# Fitting a minibinder to an HTH merR-type protein

The surface this binder covers is mostly helical, a patch of leucine, methionine and aromatic side chains interspersed with charged ones. It belongs to an HTH merR-type domain-containing protein from Lactobacillaceae.

Target sequence, possibly one domain of the protein: MEVDFFMKTIKAVAQKYEVTYDALRFYEKAGLLPPIQRDQQGRRVYSPTDLAELDKLLHLRKLGASVQETKDMLALFHNDKPMLAKYDAGIQLLQHLDADLDKRIAEIQQQKDFLNEANYKFNPNKPGIFQWQSVDDVFLMVVD

Starting binder, 63 residues forming three helices: MSRDEYERRLRELARKSIRTGDDESFSELWLFAFEFALSEGRGRIDLSRIADILREAVERARR

Co-folded model of the target and the binder:
Amino acid sequence: MEVDFFMKTIKAVAQKYEVTYDALRFYEKAGLLPPIQRDQQGRRVYSPTDLAELDKLLHLRKLGASVQETKDMLALFHNDKPMLAKYDAGIQLLQHLDADLDKRIAEIQQQKDFLNEANYKFNPNKPGIFQWQSVDDVFLMVVD
Amino acid sequence: MSRDEYERRLRELARKSIRTGDDESFSELWLFAFEFALSEGRGRIDLSRIADILREAVERARR
Repeated sequence: MEVDFFMKTIKAVAQKYEVTYDALRFYEKAGLLPPIQRDQQGRRVYSPTDLAELDKLLHLRKLGASVQETKDMLALFHNDKPMLAKYDAGIQLLQHLDADLDKRIAEIQQQKDFLNEANYKFNPNKPGIFQWQSVDDVFLMVVD
Repeated sequence: MSRDEYERRLRELARKSIRTGDDESFSELWLFAFEFALSEGRGRIDLSRIADILREAVERARR
């Protein structure tokens, strides 16, 4: 009888969730996953509980949550606080992530505005407002 | 799924989770909230709206 048929190898998990072995090892080391069981050969084997945790963390990482934001949100699934207090904490984490994403958007827009201004300086006759341009393989910051 | 359908389902899951108070319904709710935030065709992540819906459900439960 195969005692481990409910456990998945790191290869199977990496393939199923489309993540690298290095990412999986990092998630364990960073505390985003619990310590992962090992077989007799010392290879990682993942339980259904481990995979449920992985699924949650990958959703948060896709949303752009930092390692620490991901840890804070995942901790809500494992603490004994009253449910309404866990909701309050989760809502606060969503609001923090939303504000951080807005800040990143503003920074990207500033970069686009800078490049647009530089493009008009060097290529005024090109069509379009948002035309991307390089000058002599040197970024616009070095042109006098 | 349309944005209106996502919001309707999110409210339903929030009421269920608050009513039952168990870990399974809490996980189901938050996984759906993350999926809603990641949904295609929105142009950007709408975490503020999700937070508002969840806050409304919490406030209603406290009355």

All structures and effects on binding here are computed from a predicted interface, and none is measured. Each trial makes substitutions in the binder and compares the result with the reference, the best design so far.

## Trial 1

Q: Is the interaction with the target likely to be reinforced by Leu13Gln/Arg55Met?

A: No, it is likely left as is. In helix 1, Gln13 loses leucine's faint contact with target Tyr87. In helix 3, Met55 gives up arginine's hydrogen bond to target Gln95 and most of its packing against Ile91, so these contacts seem dispensable. The starting design remains the reference.

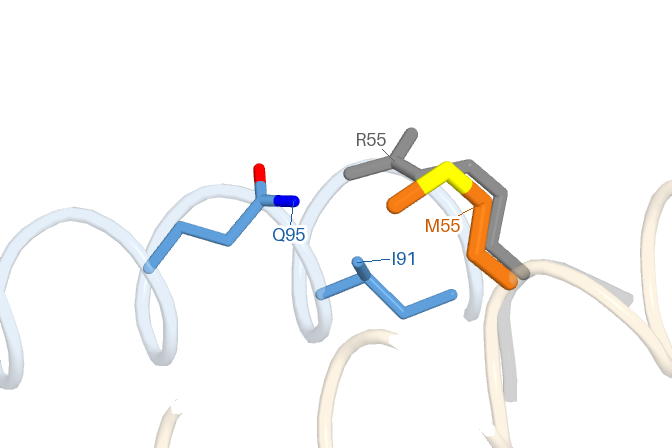
Arg55Met, with the old side chain gray, the new one orange, and target Ile91 and Gln95 blue. Dashes in these pictures mark polar contacts in a single prediction; the text goes by what most predictions agree on, which may be fewer bonds.

## Trial 2

Q: Could Phe34Met weaken the interaction with the target?

A: Yes, it likely does. From helix 2, Phe34 rests against target His59, Leu60, Leu63 and Met73. Methionine no longer reaches Met73, and its flexible chain probably fills this largely nonpolar site less well than a ring.

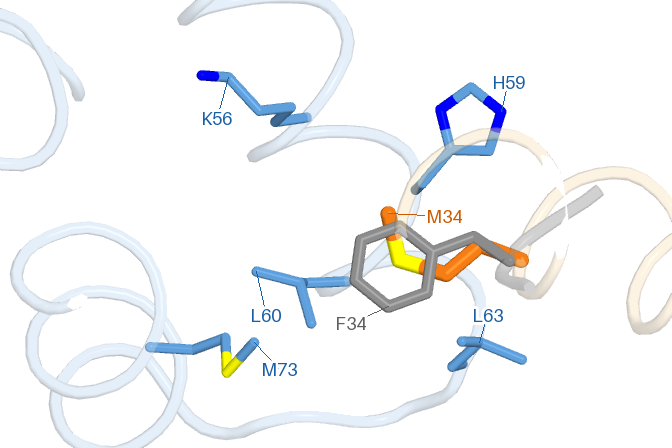
Phe34Met with target His59, Leu60, Leu63 and Met73.

## Trial 3

Q: Does Phe26Ile/Phe34Tyr weaken binding?

A: Yes, predicted binding falls sharply. In the reference, Phe26 of helix 2 nestles among target Leu76, Phe77, Met83, Lys86 and Tyr87. The variant cannot be placed reliably on the target, so its contacts are unknown. Losing the ring at 26, burying a hydroxyl at 34, or both could be responsible.

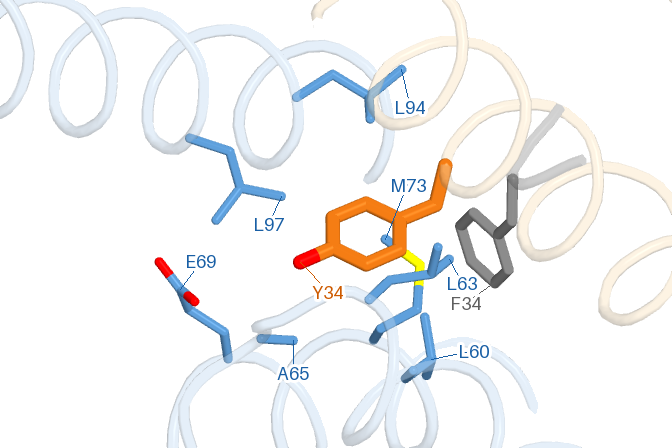
Phe34Tyr with target Leu60, Leu63, Met73, Leu94 and Leu97.

## Trial 4

Q: Does Ala14Leu improve binding to the target?

A: No, it makes predicted binding worse. Ala14 in helix 1 only grazes target Tyr87, whereas leucine presses against it. Binder Ala37 meanwhile loses target Leu63. The added bulk may shift the fit, but other contacts are gained, leaving the cause unclear.

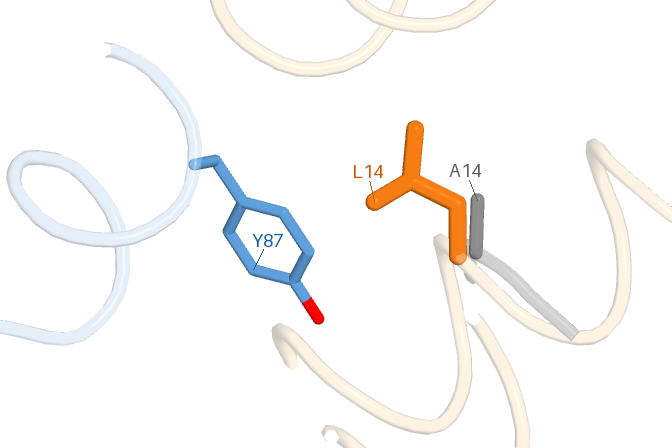
Ala14Leu with target Tyr87.

## Trial 5

Q: Is binding to the target diminished in the Phe26His variant?

A: Yes, it is predicted to be. Histidine keeps target Phe77, Met83 and Lys86 but loses Leu76 and Tyr87. A smaller, more polar ring appears to suit this greasy pocket poorly. Binder Asp46 also comes near target Asp98, a possible repulsion.

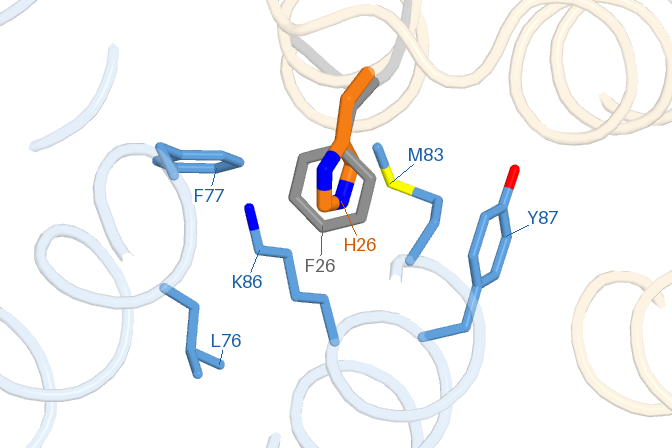
Phe26His with target Leu76, Phe77, Met83, Lys86 and Tyr87.

## Trial 6

Q: Is Gly21Asn/Ala37Pro likely to reinforce the interaction?

A: No, it is likely to undermine it severely. At loop position 21, asparagine skims target Met83 just as glycine does. Pro37 loses alanine's contact with target Leu63, and binder Phe34 loses target His59. Proline may distort helix 2, or the loop may need glycine's flexibility; the pair cannot separate these causes.

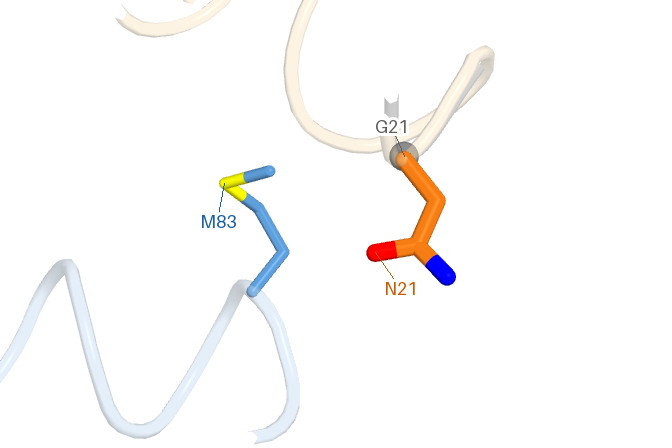
Gly21Asn with target Met83.

## Trial 7

Q: Could Phe26Val weaken the interaction?

A: Yes, it likely weakens it greatly. Valine retains target Phe77 and Met83 but loses Leu76, Lys86 and Tyr87. Since valine is nonpolar too, the pocket seems to require size and shape as well as hydrophobicity.

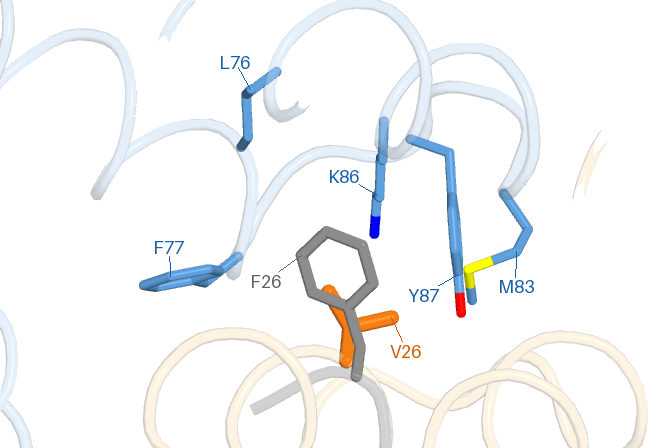
Phe26Val with target Leu76, Phe77, Met83, Lys86 and Tyr87.

## Trial 8

Q: Does Asp23Asn/Glu35Lys weaken binding?

A: No, it strengthens predicted binding, and both helix 2 substitutions enter the reference. Asp23 forms a salt bridge with target Lys86. Asn23 instead hydrogen bonds to that lysine and to the target backbone at Phe77, His78 and Asn79, plausibly helped by an amide that can both donate and accept. Where Glu35 only brushes target His59, Lys35 lies against it and forms a salt bridge with target Asp55. Either substitution, or both, may supply the gain.

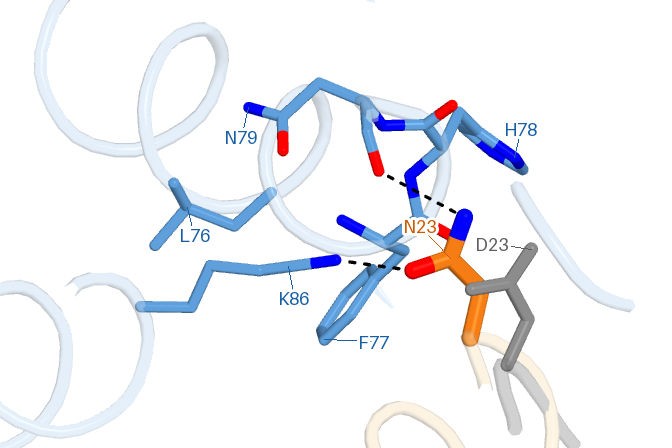
Asp23Asn with target Phe77, His78, Asn79 and Lys86.

## Trial 9

Q: Does Ile18Phe/Asn23Gln improve binding?

A: No, modelled binding is worse. In helix 1, Phe18 meets target Leu84 and Tyr87, as isoleucine does. Gln23 loses the hydrogen bonds to target Asn79 and Lys86. Its extra length may misplace the amide, though the bulkier Phe18 could also contribute.

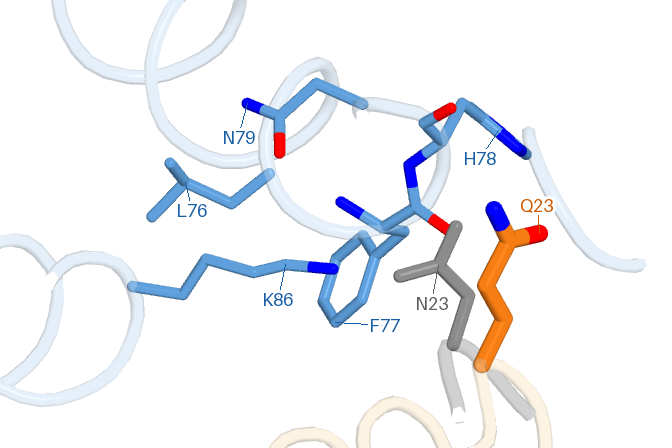
Asn23Gln with target Phe77, His78, Asn79 and Lys86.

## Trial 10

Q: Is binding diminished in the Phe26Met variant?

A: Yes, computed binding is diminished. Methionine reaches much of the pocket but misses target Met73 and Leu76, which Phe26 touches in the reference. Binder Asn23 also loses its hydrogen bond to target Asn79. A flexible chain apparently cannot replace the broad ring.

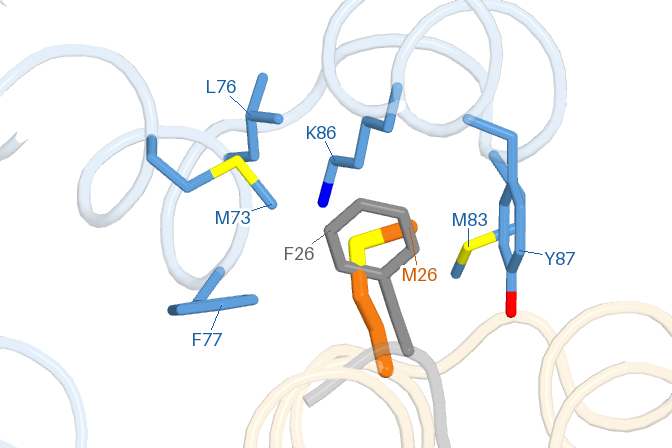
Phe26Met with target Met73, Leu76, Phe77, Met83, Lys86 and Tyr87.

## Trial 11

Q: Is the interaction likely to be reinforced by Trp30Phe/Arg55Gln?

A: No, it is likely unchanged, and the reference stands. In helix 2, Phe30 keeps tryptophan's contacts with target Met73, Phe77, Gly90 and Leu94 but loses Ile91. Gln55 settles against that isoleucine, which Arg55 hardly reaches in this reference.

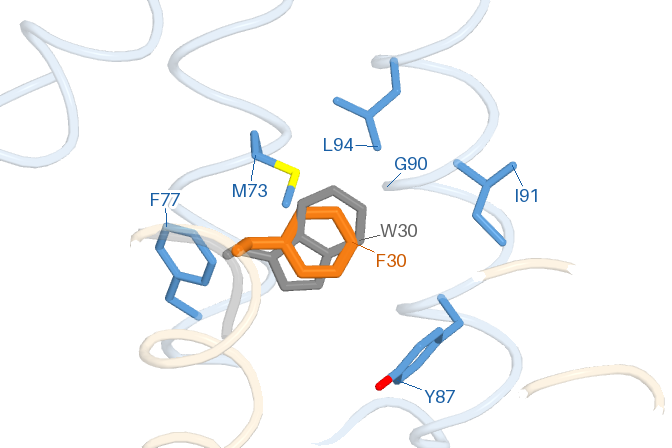
Trp30Phe with target Met73, Phe77, Gly90, Ile91 and Leu94.

## Trial 12

Q: Could Ser27Gly/Trp30Phe weaken the interaction?

A: Yes, it likely does. Gly27 lacks serine's hydrogen bond to target Lys56 and scarcely meets Phe77, while Phe30 again loses target Ile91. Trimming neighboring turns of helix 2 may loosen the fit, but neither substitution can be singled out.

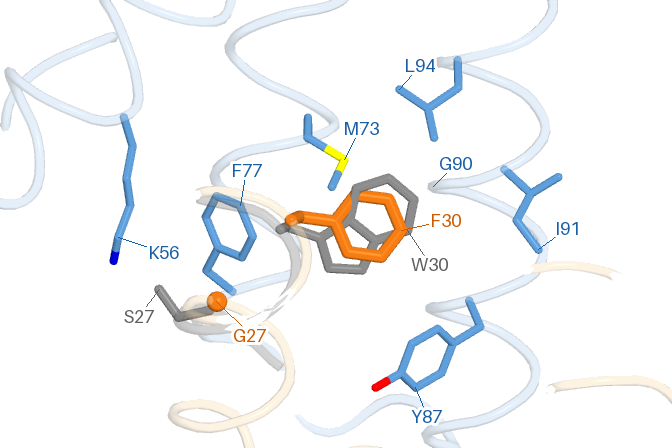
Ser27Gly/Trp30Phe with target Lys56, Met73, Phe77, Ile91 and Leu94.

## Trial 13

Q: Does Phe26Gly/Ser48Asp weaken binding?

A: Yes, the predicted loss is large. Glycine vacates the Phe26 pocket, keeping only a trace of contact with target Phe77. In helix 3, Asp48 replaces a neutral serine with a negative charge near target Asp98. Lost packing fits the earlier results at 26, and repulsion may add to it.

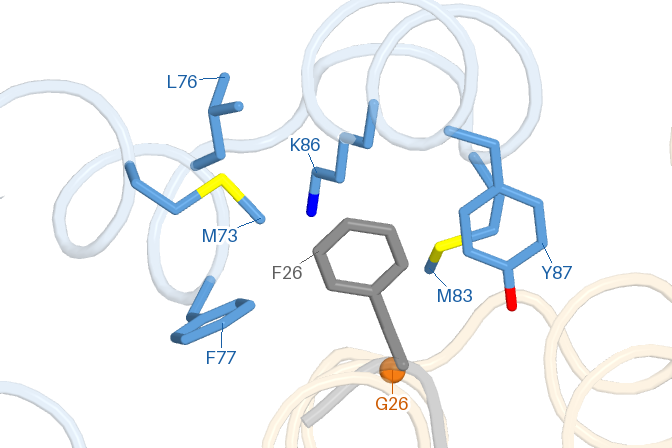
Phe26Gly with target Met73, Leu76, Phe77, Met83, Lys86 and Tyr87.

## Trial 14

Q: Does Ser27Gly alone improve binding?

A: No, it is predicted to be roughly neutral and is not kept. The hydrogen bond to target Lys56 and most contact with Phe77 disappear again, so their loss alone does not explain trial 12.

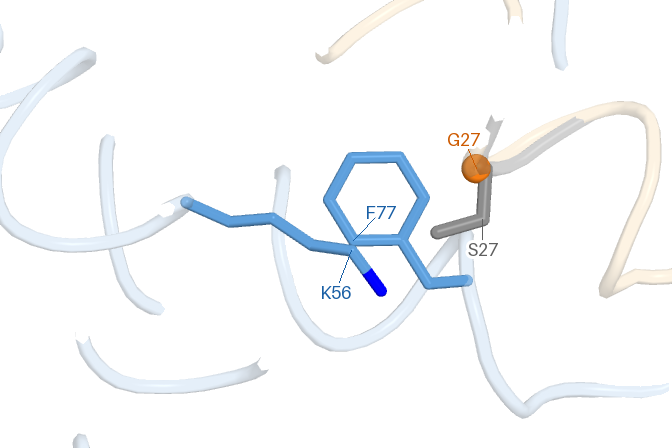
Ser27Gly with target Lys56 and Phe77.

## Trial 15

Q: Is binding diminished in the Ala14Ser/Ala37Val variant?

A: No, expected binding is about the same, and the reference stays. Ser14 preserves alanine's packing and backbone hydrogen bond with target Tyr87. Val37 meets target Leu63 more fully than alanine, without evident benefit.

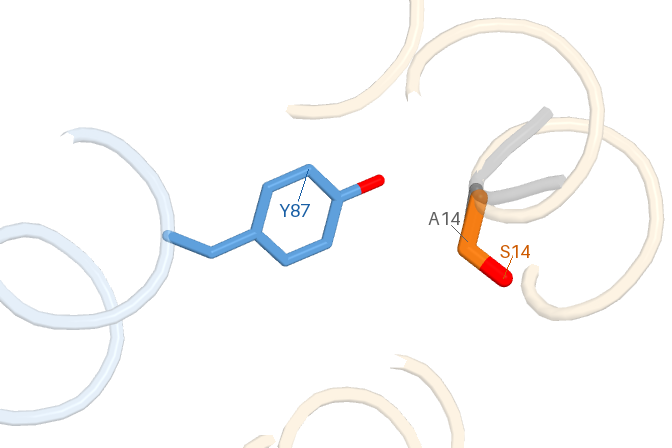
Ala14Ser with target Tyr87.

## Trial 16

Q: Is the interaction likely to be reinforced by Leu29Thr?

A: Yes, it is likely reinforced, and Thr29 joins the reference. This smaller helix 2 residue largely gives up leucine's contact with target Tyr87. Binder Trp30 now reaches that tyrosine, and binder Arg55 regains target Ile91. Threonine may leave room for its neighbors to settle, though this is uncertain: binder Ala14 loses its hydrogen bond to Tyr87, and binder Ile50 loses target Leu94.

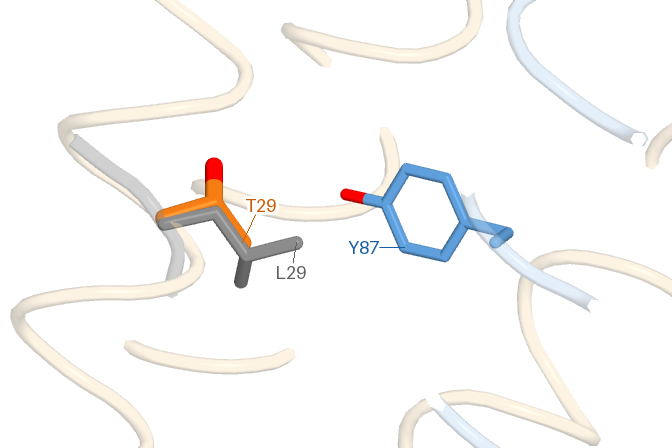
Leu29Thr with target Tyr87.

## Trial 17

Q: Could Trp30Phe alone weaken the interaction?

A: Unlikely; predicted binding stays similar, and Trp30 remains. Phenylalanine keeps target Met73, Phe77, Tyr87 and Gly90 but loses Ile91 and Leu94. Binder Phe34 picks up that leucine, perhaps compensating. The loss in trial 12 may therefore reflect the combination, although the reference has since changed.

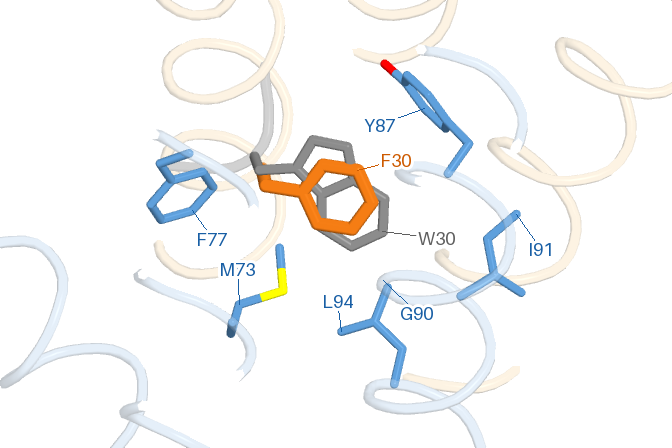
Trp30Phe with target Met73, Phe77, Tyr87, Gly90, Ile91 and Leu94.

## What this target wants from a binder

The best design carries Asp23Asn/Leu29Thr/Glu35Lys. It is predicted to bind far better than the start, and its interface is modelled with confidence.

Final sequence: MSRDEYERRLRELARKSIRTGDNESFSETWLFAFKFALSEGRGRIDLSRIADILREAVERARR

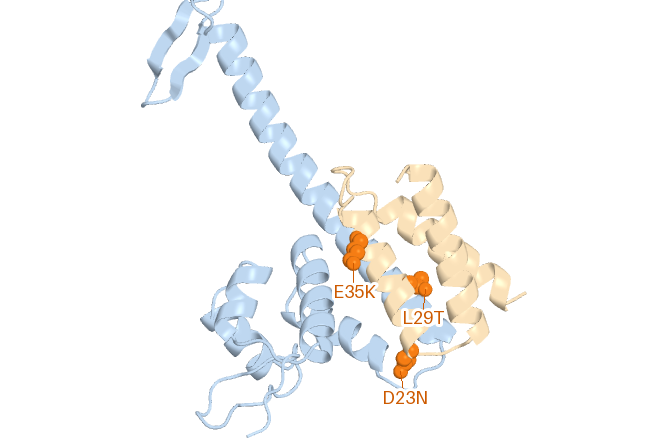
The final complex, with the target pale blue, the binder pale orange, and side chains that differ from the start as orange spheres.

The predictions favor an aromatic face on helix 2. Phe26, in the pocket around target Leu76, Phe77 and Tyr87, outperforms every replacement tried. Phe34 is preferred to methionine against target Leu60, Leu63 and Met73, while position 30 accepts tryptophan or phenylalanine.

Around this core, they favor Asn23 together with Lys35, placing a short amide by the target backbone at Phe77 and Asn79 and a positive side chain by His59. Beside target Tyr87, smaller residues fare better than leucine: alanine at 14 and threonine at 29.

They disfavor smaller or more polar residues at 26, and trimming 27 and 30 together. Proline at 37, tyrosine at 34 and an acid facing target Asp98 also merit caution, though each appears only alongside another substitution.